Engineer: How does an antibody grip a mostly helical surface where exposed leucines lie among acidic and basic side chains? That is the problem posed by the Ground-like domain-containing protein from Pristionchus.

The target sequence is: MPLPLPQCFHNPTGYVCCNEELNDLMVDTYTTLELRPKFQACNIQLIASHLQLNAQRHFNTSFETIVAYDDFAQKINFRGDMVCKVELGNRFMLAYATATDAYNHDLAGLRREKRVTNDFEWSSGTADSWHSIHTSFI

The starting antibody Fv, numbered sequentially along each chain, is: VH: EVQLVESGGGLVQPGGSLRLSCAASGFTGITLYSSWVRQAPGKGLEWVSLIFEPGGTTYYADSVKGRFTISRDNSKNTLYLQMNSLRAEDTAVYYCARGEVDSEKNISAVWGQGTLVTVSS VL: DIQMTQSPSSLSASVGDRVTITCQASQDIDYLLNWYQQKPGKAPKLLIYDADYLATGVPSRFSGSGSGTDFTFTISSLQPEDIATYYCQQLIMPPHTFGQGTKVEIK

Co-folded model of the target and the binder:
Amino acid sequence: MPLPLPQCFHNPTGYVCCNEELNDLMVDTYTTLELRPKFQACNIQLIASHLQLNAQRHFNTSFETIVAYDDFAQKINFRGDMVCKVELGNRFMLAYATATDAYNHDLAGLRREKRVTNDFEWSSGTADSWHSIHTSFI
Amino acid sequence: EVQLVESGGGLVQPGGSLRLSCAASGFTGITLYSSWVRQAPGKGLEWVSLIFEPGGTTYYADSVKGRFTISRDNSKNTLYLQMNSLRAEDTAVYYCARGEVDSEKNISAVWGQGTLVTVSS
Amino acid sequence: DIQMTQSPSSLSASVGDRVTITCQASQDIDYLLNWYQQKPGKAPKLLIYDADYLATGVPSRFSGSGSGTDFTFTISSLQPEDIATYYCQQLIMPPHTFGQGTKVEIK
Repeated sequence: MPLPLPQCFHNPTGYVCCNEELNDLMVDTYTTLELRPKFQACNIQLIASHLQLNAQRHFNTSFETIVAYDDFAQKINFRGDMVCKVELGNRFMLAYATATDAYNHDLAGLRREKRVTNDFEWSSGTADSWHSIHTSFI
Repeated sequence: EVQLVESGGGLVQPGGSLRLSCAASGFTGITLYSSWVRQAPGKGLEWVSLIFEPGGTTYYADSVKGRFTISRDNSKNTLYLQMNSLRAEDTAVYYCARGEVDSEKNISAVWGQGTLVTVSS
Repeated sequence: DIQMTQSPSSLSASVGDRVTITCQASQDIDYLLNWYQQKPGKAPKLLIYDADYLATGVPSRFSGSGSGTDFTFTISSLQPEDIATYYCQQLIMPPHTFGQGTKVEIK
């Protein structure tokens, strides 16, 4: 019922977002793609790739993204307040910072930006965040 | 008709600051982004910073992150680059550039003439 | 960061020759690649966007092709006014890196 974090809000697209910067980034990313003449709305992989790359560069942490033709339910673990869902151009998009940082897995090319997991582990471990995100994405 | 004009370059000592301006005029399309690109004497192009138009998300090259700040003033149709803690390797011609799309989805990239920044003791 | 590697770094060719420049990305950039021309003392000029679209007002002797990591820029018949340095730039993610440039001269 109430949002799990005080800073979470319903964005203008009717979905829950917990970070305004991430919401703006998702709009910027989609809009700059959509306006290009070669853009094909069916290429949701391109949208997902751009969202993930832009978010990782901007927030300097690992992100996962999902882009779909229709709405979807989700159950995710995420770090801090870095989670947003939007509907843009009749596509449904979810972006979130992964709970496991790249340093522990040595994966995302973020080695020099190693995370102190204790701070974000506490923040990302609240069950309220998980329940709110799932409810709002339906 | 469309024009970008940079200003604010000059000679500065290491550790100093400068603010570059980029005044835009004559634009009629949809602006996707505004950016700064620099070119050291005799060298290639180096991307410096970008601001996306709709949401205003900003990005920086690692070499300038924490020292440079991109911003805009829409009431003046002007883009800025605040450069702090300048180093000798920041010596370059600084171009502003704007990516646009017209109503027929043609992409254009408009560049200013450049402004020279020299960082030396 | 994505590295963009251009080849060759310079070339000389005769008027009328076909000129080919390649650009290789260190990872997949889909079609999000621009080609620019820069003459000495001037700002760069956009020639090709999204790998293969010709910018408005650009002569049809210029063309681009490729996707993913390997891209090609071609001047079908070199003209004297095409003496310049050519750059590729990826636009899939910041920093929007440029290739190191290819200087084209007339022999």

Analyst: It has to cover the nonpolar patches while giving nearby charges suitable partners. All structures and binding outcomes here are predictions, with no experimental support.

Engineer: The first round changes light-chain Pro95 to Val in CDR-L3, where the proline rests against target Arg57. What happens?

Analyst: Predicted binding is essentially unchanged. Valine also lies against Arg57, and light-chain Pro94 joins it, so the ring at position 95 seems dispensable. The parent, meaning the best design so far, stays as it is.

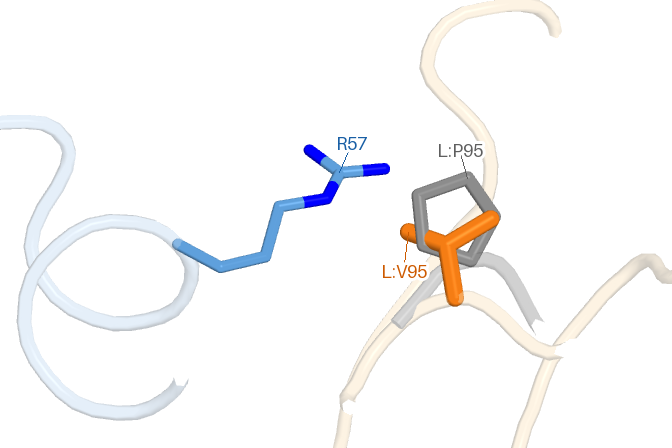
Light-chain Pro95 to Val beside target Arg57, with the old side chain gray, the new one orange and the target blue. Here and below, any dashes link polar atoms that lie close in one sampled model; the text follows the consensus of the predictions, so the two can differ.

Engineer: What about heavy-chain Thr58 to Lys in CDR-H2? The threonine makes a backbone hydrogen bond to target His58.

Analyst: The calculation has no real preference, and the parent stays. Lysine only grazes His58, while light-chain Pro94 gains a backbone hydrogen bond to target Arg57. The loss and gain may offset each other.

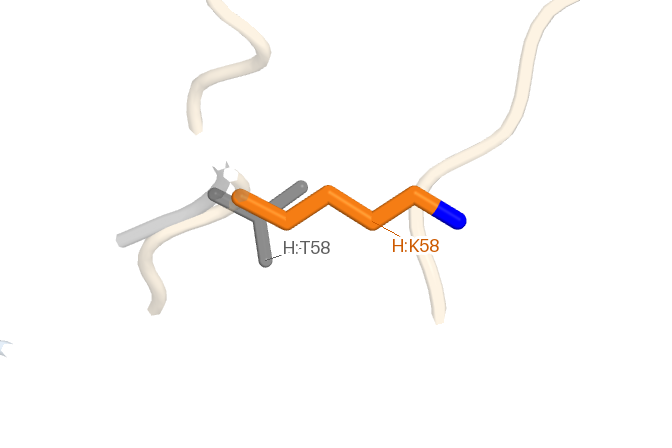
Heavy-chain Thr58 to Lys, with no target residue near enough to draw.

Engineer: In the same loop, heavy-chain Phe52 lies against target Asp28 and Thr32. How does Phe52 to Ile fare?

Analyst: It is predicted to bind far worse and is dropped. Isoleucine still meets Asp28 but loses Thr32. The broad aromatic ring probably spans these neighboring helical turns in a way the smaller, branched side chain cannot.

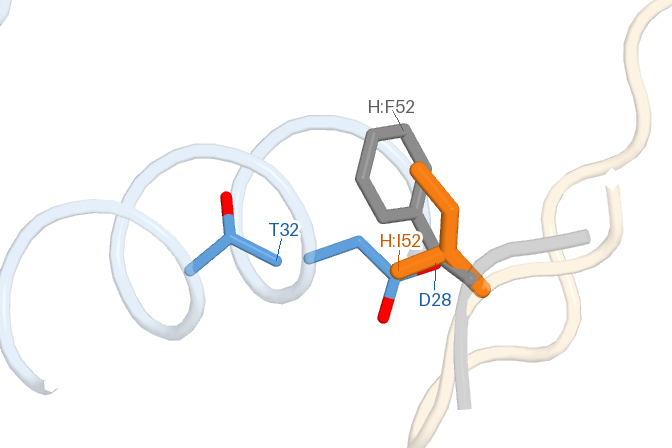
Heavy-chain Phe52 to Ile, with target Asp28 and Thr32.

Engineer: And heavy-chain Gly56 to Ile? This CDR-H2 glycine hydrogen-bonds to target Asp28 through its backbone.

Analyst: That edit is expected to reduce affinity, so glycine stays. The hydrogen bond disappears, and isoleucine merely brushes target Asp24 and Asp28. Heavy-chain Lys105 also loses its bond to the backbone of target Glu34. Glycine may permit a turn around Asp28 that a bulky residue resists.

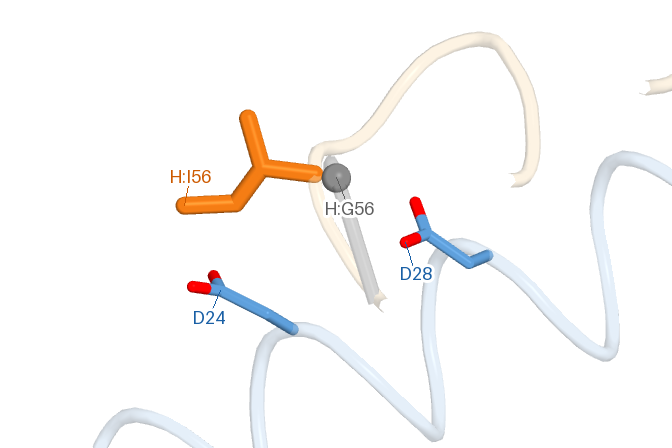
Heavy-chain Gly56 to Ile, with target Asp24 and Asp28.

Engineer: In CDR-L2, light-chain Tyr53 leans on Pro37 and Lys38 in a target loop. What does Tyr53 to Asp do?

Analyst: Predicted binding is about the same, and the edit is not kept. Aspartate trades that packing for a salt bridge to Lys38. Light-chain Asp50 now packs against Lys38 but loses its backbone hydrogen bond there, and heavy-chain Lys105 loses its bond to target Glu34. The new charge pair may simply repay these losses.

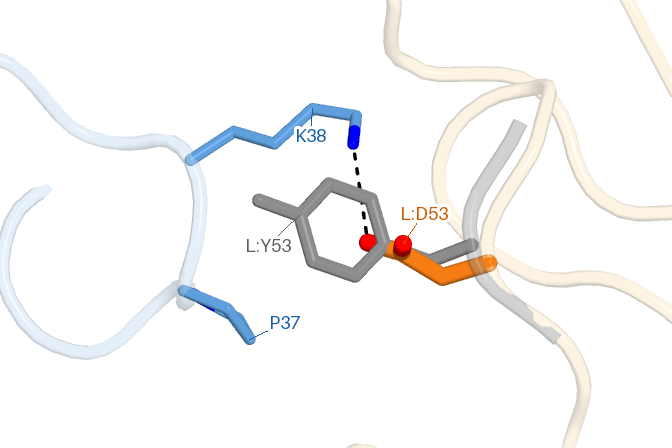
Light-chain Tyr53 to Asp, with target Pro37 and Lys38.

Engineer: Back at the proline that touches target Arg57, what comes of light-chain Pro95 to Gln?

Analyst: Expected affinity hardly moves, so proline remains. Glutamine keeps the Arg57 contact, and light-chain Pro94 settles against target Asn54 and Arg57. With valine and glutamine both accepted, position 95 appears fairly tolerant.

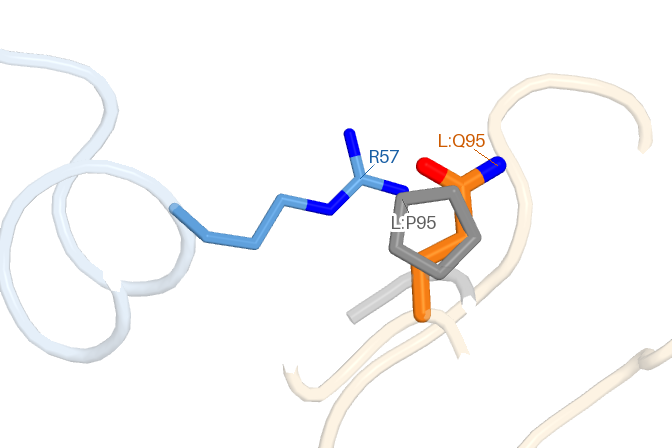
Light-chain Pro95 to Gln, with target Arg57.

Engineer: Heavy-chain Ile30 in CDR-H1 contacts target Leu35. How about Ile30 to Tyr?

Analyst: It is predicted to bind about as well as the parent, which is retained. Tyrosine keeps Leu35 and also reaches target Thr31. Touching more surface apparently brings no net benefit here.

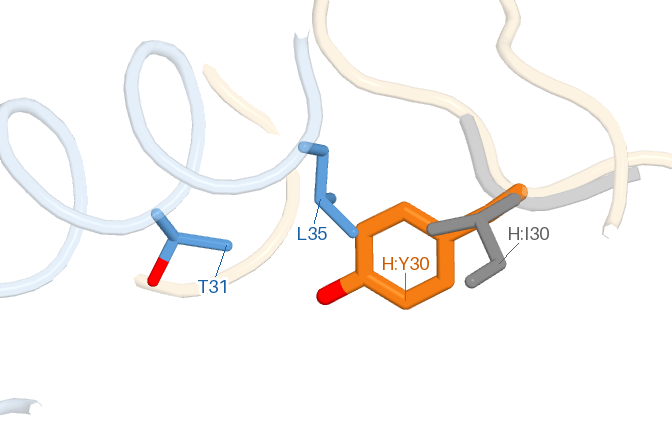
Heavy-chain Ile30 to Tyr, with target Thr31 and Leu35.

Engineer: The next round changes heavy-chain Thr58 to Asn, again at the backbone hydrogen bond to target His58. What is the result?

Analyst: Predicted binding is improved, and this becomes the parent. Asparagine makes the same backbone bond, so the contacts do not explain the gain. Its backbone preferences might suit the loop better than those of threonine or lysine, but that is conjecture.

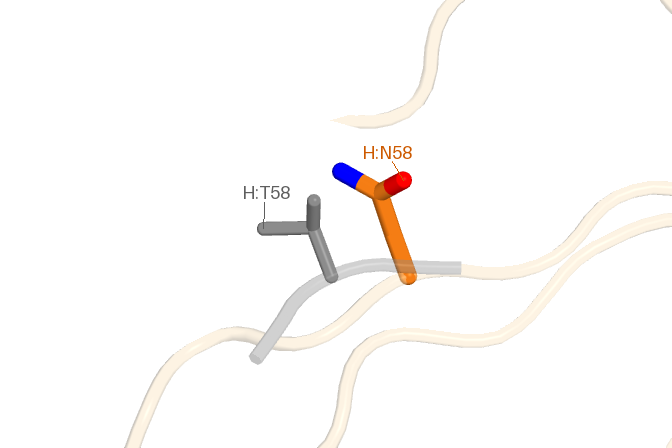
Heavy-chain Thr58 to Asn, with no target residue close enough to show.

Engineer: In this parent, heavy-chain Lys105 of CDR-H3 bonds to the backbone of target Glu34 and lies along Leu35 and Pro37. What follows from Lys105 to Phe?

Analyst: The calculation disfavors it, and lysine stays. Phenylalanine cannot donate that side-chain hydrogen bond, and it only skims Leu35 and Pro37. A flexible chain with a polar tip probably fits the end of this helix better than a rigid ring.

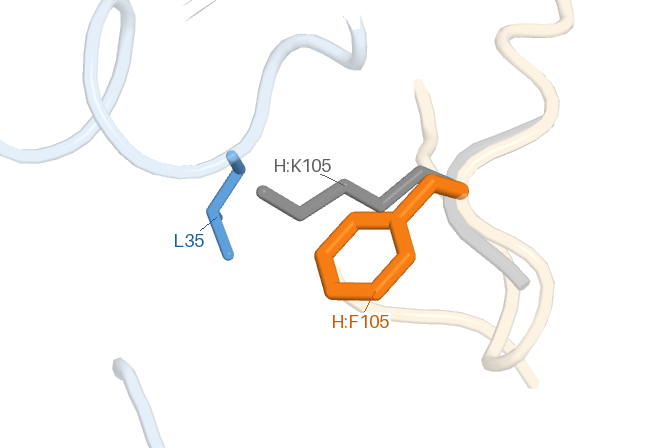
Heavy-chain Lys105 to Phe near target Leu35, with the old binder laid onto the new pose.

Engineer: Light-chain Asp30 in CDR-L1 sits against target Leu46. What does Asp30 to Asn give?

Analyst: It is expected to enhance affinity and joins heavy-chain Asn58 in the parent. Asparagine still touches Leu46. Light-chain Leu32 gains contact with target Leu33, light-chain Ile92 recovers a backbone hydrogen bond to target His50, and heavy-chain Lys65 no longer sits near the like charge of target Arg57. A neutral amide is plausibly easier to bury beside leucine than a carboxylate, though those other shifts may contribute.

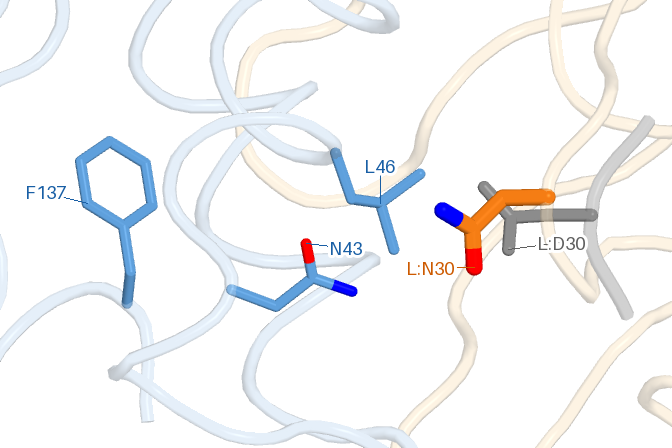
Light-chain Asp30 to Asn, with target Asn43, Leu46 and Phe137.

Engineer: What about light-chain Met93 to Ile in CDR-L3, where methionine presses on target Leu53?

Analyst: Predicted binding is reduced, so the edit is dropped. Isoleucine touches target Leu53 and Arg57, and heavy-chain Thr57 gains contact with target His58, but light-chain Leu32 loses target Leu33. Branching near the backbone may disturb how the light chain sits.

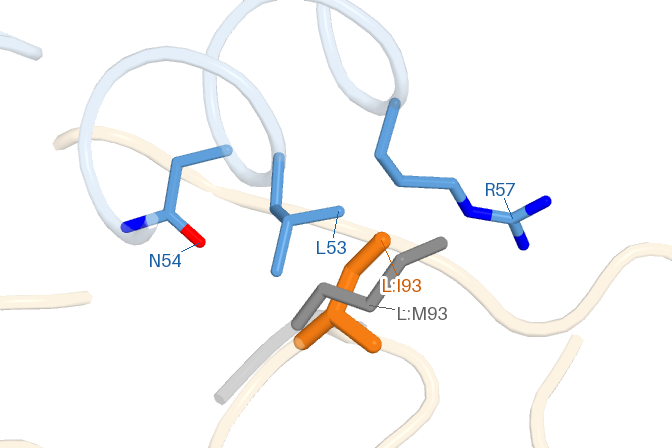
Light-chain Met93 to Ile, with target Leu53, Asn54 and Arg57.

Engineer: Light-chain Asp50 in CDR-L2 lies against target Arg36, forms a salt bridge with it, and has a backbone hydrogen bond to target Lys38. How does Asp50 to Tyr fare?

Analyst: It is predicted to bind far worse, and aspartate stays. The variant cannot be placed reliably on the target, so its contacts are unknown. Removing the arginine's charge partner and adding a large ring are both likely causes.

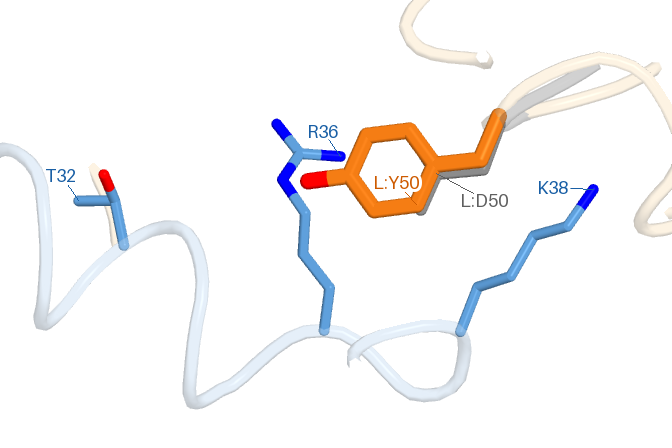
Light-chain Asp50 to Tyr, laid onto the earlier design's pose, with target Thr32, Arg36 and Lys38.

Engineer: Heavy-chain Pro54 in CDR-H2 touches target Thr31. What happens with Pro54 to Lys?

Analyst: The calculation favors it, and it is carried into the parent. Lysine lies against target Val27 instead. Its long hydrocarbon stem may suit the valine, and its charge may complement this acidic stretch of helix, although no salt bridge appears.

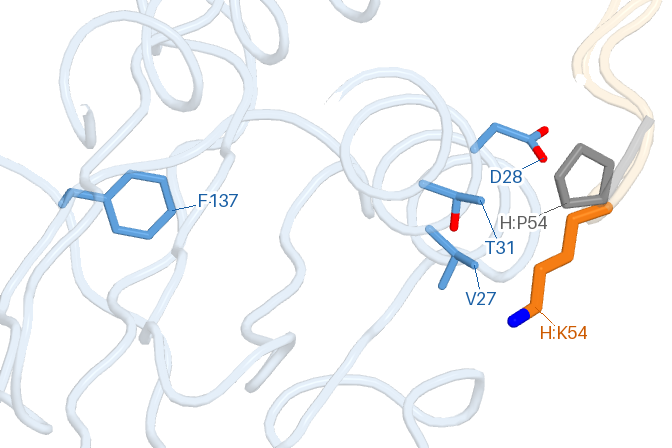
Heavy-chain Pro54 to Lys, with target Val27, Asp28, Thr31 and Phe137.

Engineer: And light-chain Pro94 to Met? This CDR-L3 proline makes only glancing contact with target Asn54 and Arg57.

Analyst: That is expected to reduce affinity and is not kept. Methionine reaches Arg57, but light-chain Pro95 loses its own contact there. Pro94 may matter mainly by holding the loop's shape.

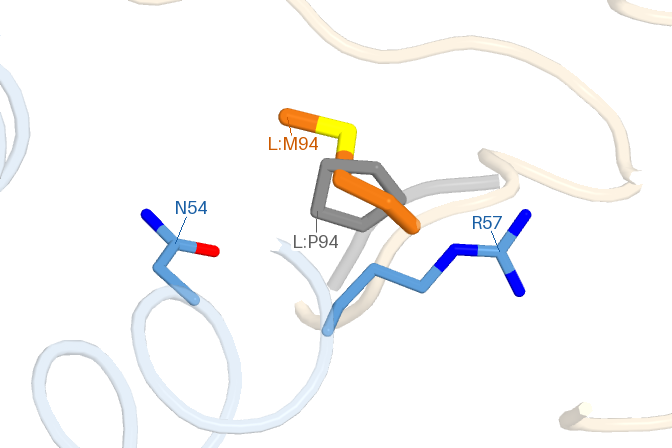
Light-chain Pro94 to Met, with target Asn54 and Arg57.

Engineer: Which design comes out best overall?

Analyst: The one combining heavy-chain Thr58 to Asn, light-chain Asp30 to Asn and heavy-chain Pro54 to Lys. It is predicted to bind far better than the start, with a confidently modelled interface.

Its sequence is: VH: EVQLVESGGGLVQPGGSLRLSCAASGFTGITLYSSWVRQAPGKGLEWVSLIFEKGGTNYYADSVKGRFTISRDNSKNTLYLQMNSLRAEDTAVYYCARGEVDSEKNISAVWGQGTLVTVSS VL: DIQMTQSPSSLSASVGDRVTITCQASQDINYLLNWYQQKPGKAPKLLIYDADYLATGVPSRFSGSGSGTDFTFTISSLQPEDIATYYCQQLIMPPHTFGQGTKVEIK

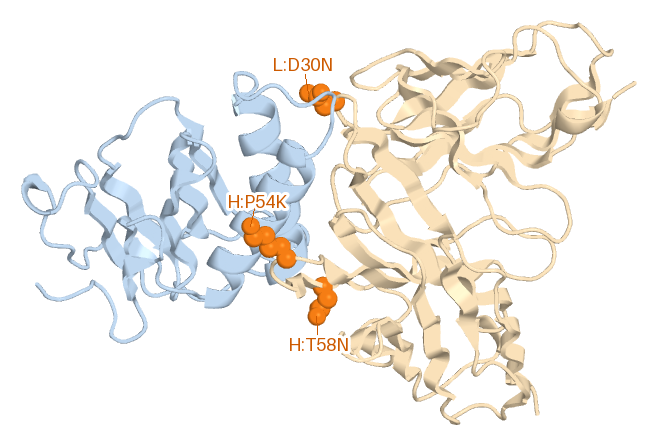
The final complex, with the target pale blue, the binder pale orange and the side chains that differ from the start as orange spheres.

Engineer: So what does this target want from a binder?

Analyst: The predictions favor a CDR-H2 fitted closely around target Asp28, with an aromatic ring at heavy-chain 52, glycine at 56, and hydrogen bonds from Gly55 through Thr57. In that loop they prefer lysine to proline at 54, and asparagine to threonine or lysine at 58.

The favored design also meets the target's basic residues with acids: light-chain Asp50 at Arg36, light-chain Asp52 at Lys38 and heavy-chain Asp62 at Arg57, though only Asp50 is tested by an edit. Beside target Leu46, a neutral amide at light-chain 30 is preferred to an acid, and against target Leu53, unbranched methionine at light-chain 93 is preferred to isoleucine. Heavy-chain 30 and light-chain 53 and 95 tolerate the replacements tried.

The calculations argue most strongly against isoleucine at heavy-chain 52 and tyrosine at light-chain 50. They also discourage extra bulk at heavy-chain Gly56 or light-chain Pro94, and phenylalanine at heavy-chain 105, even though Lys105 makes no clear contact in the final model. Added contact alone does not reliably improve predicted binding, especially when it displaces packing or hydrogen bonds already in place.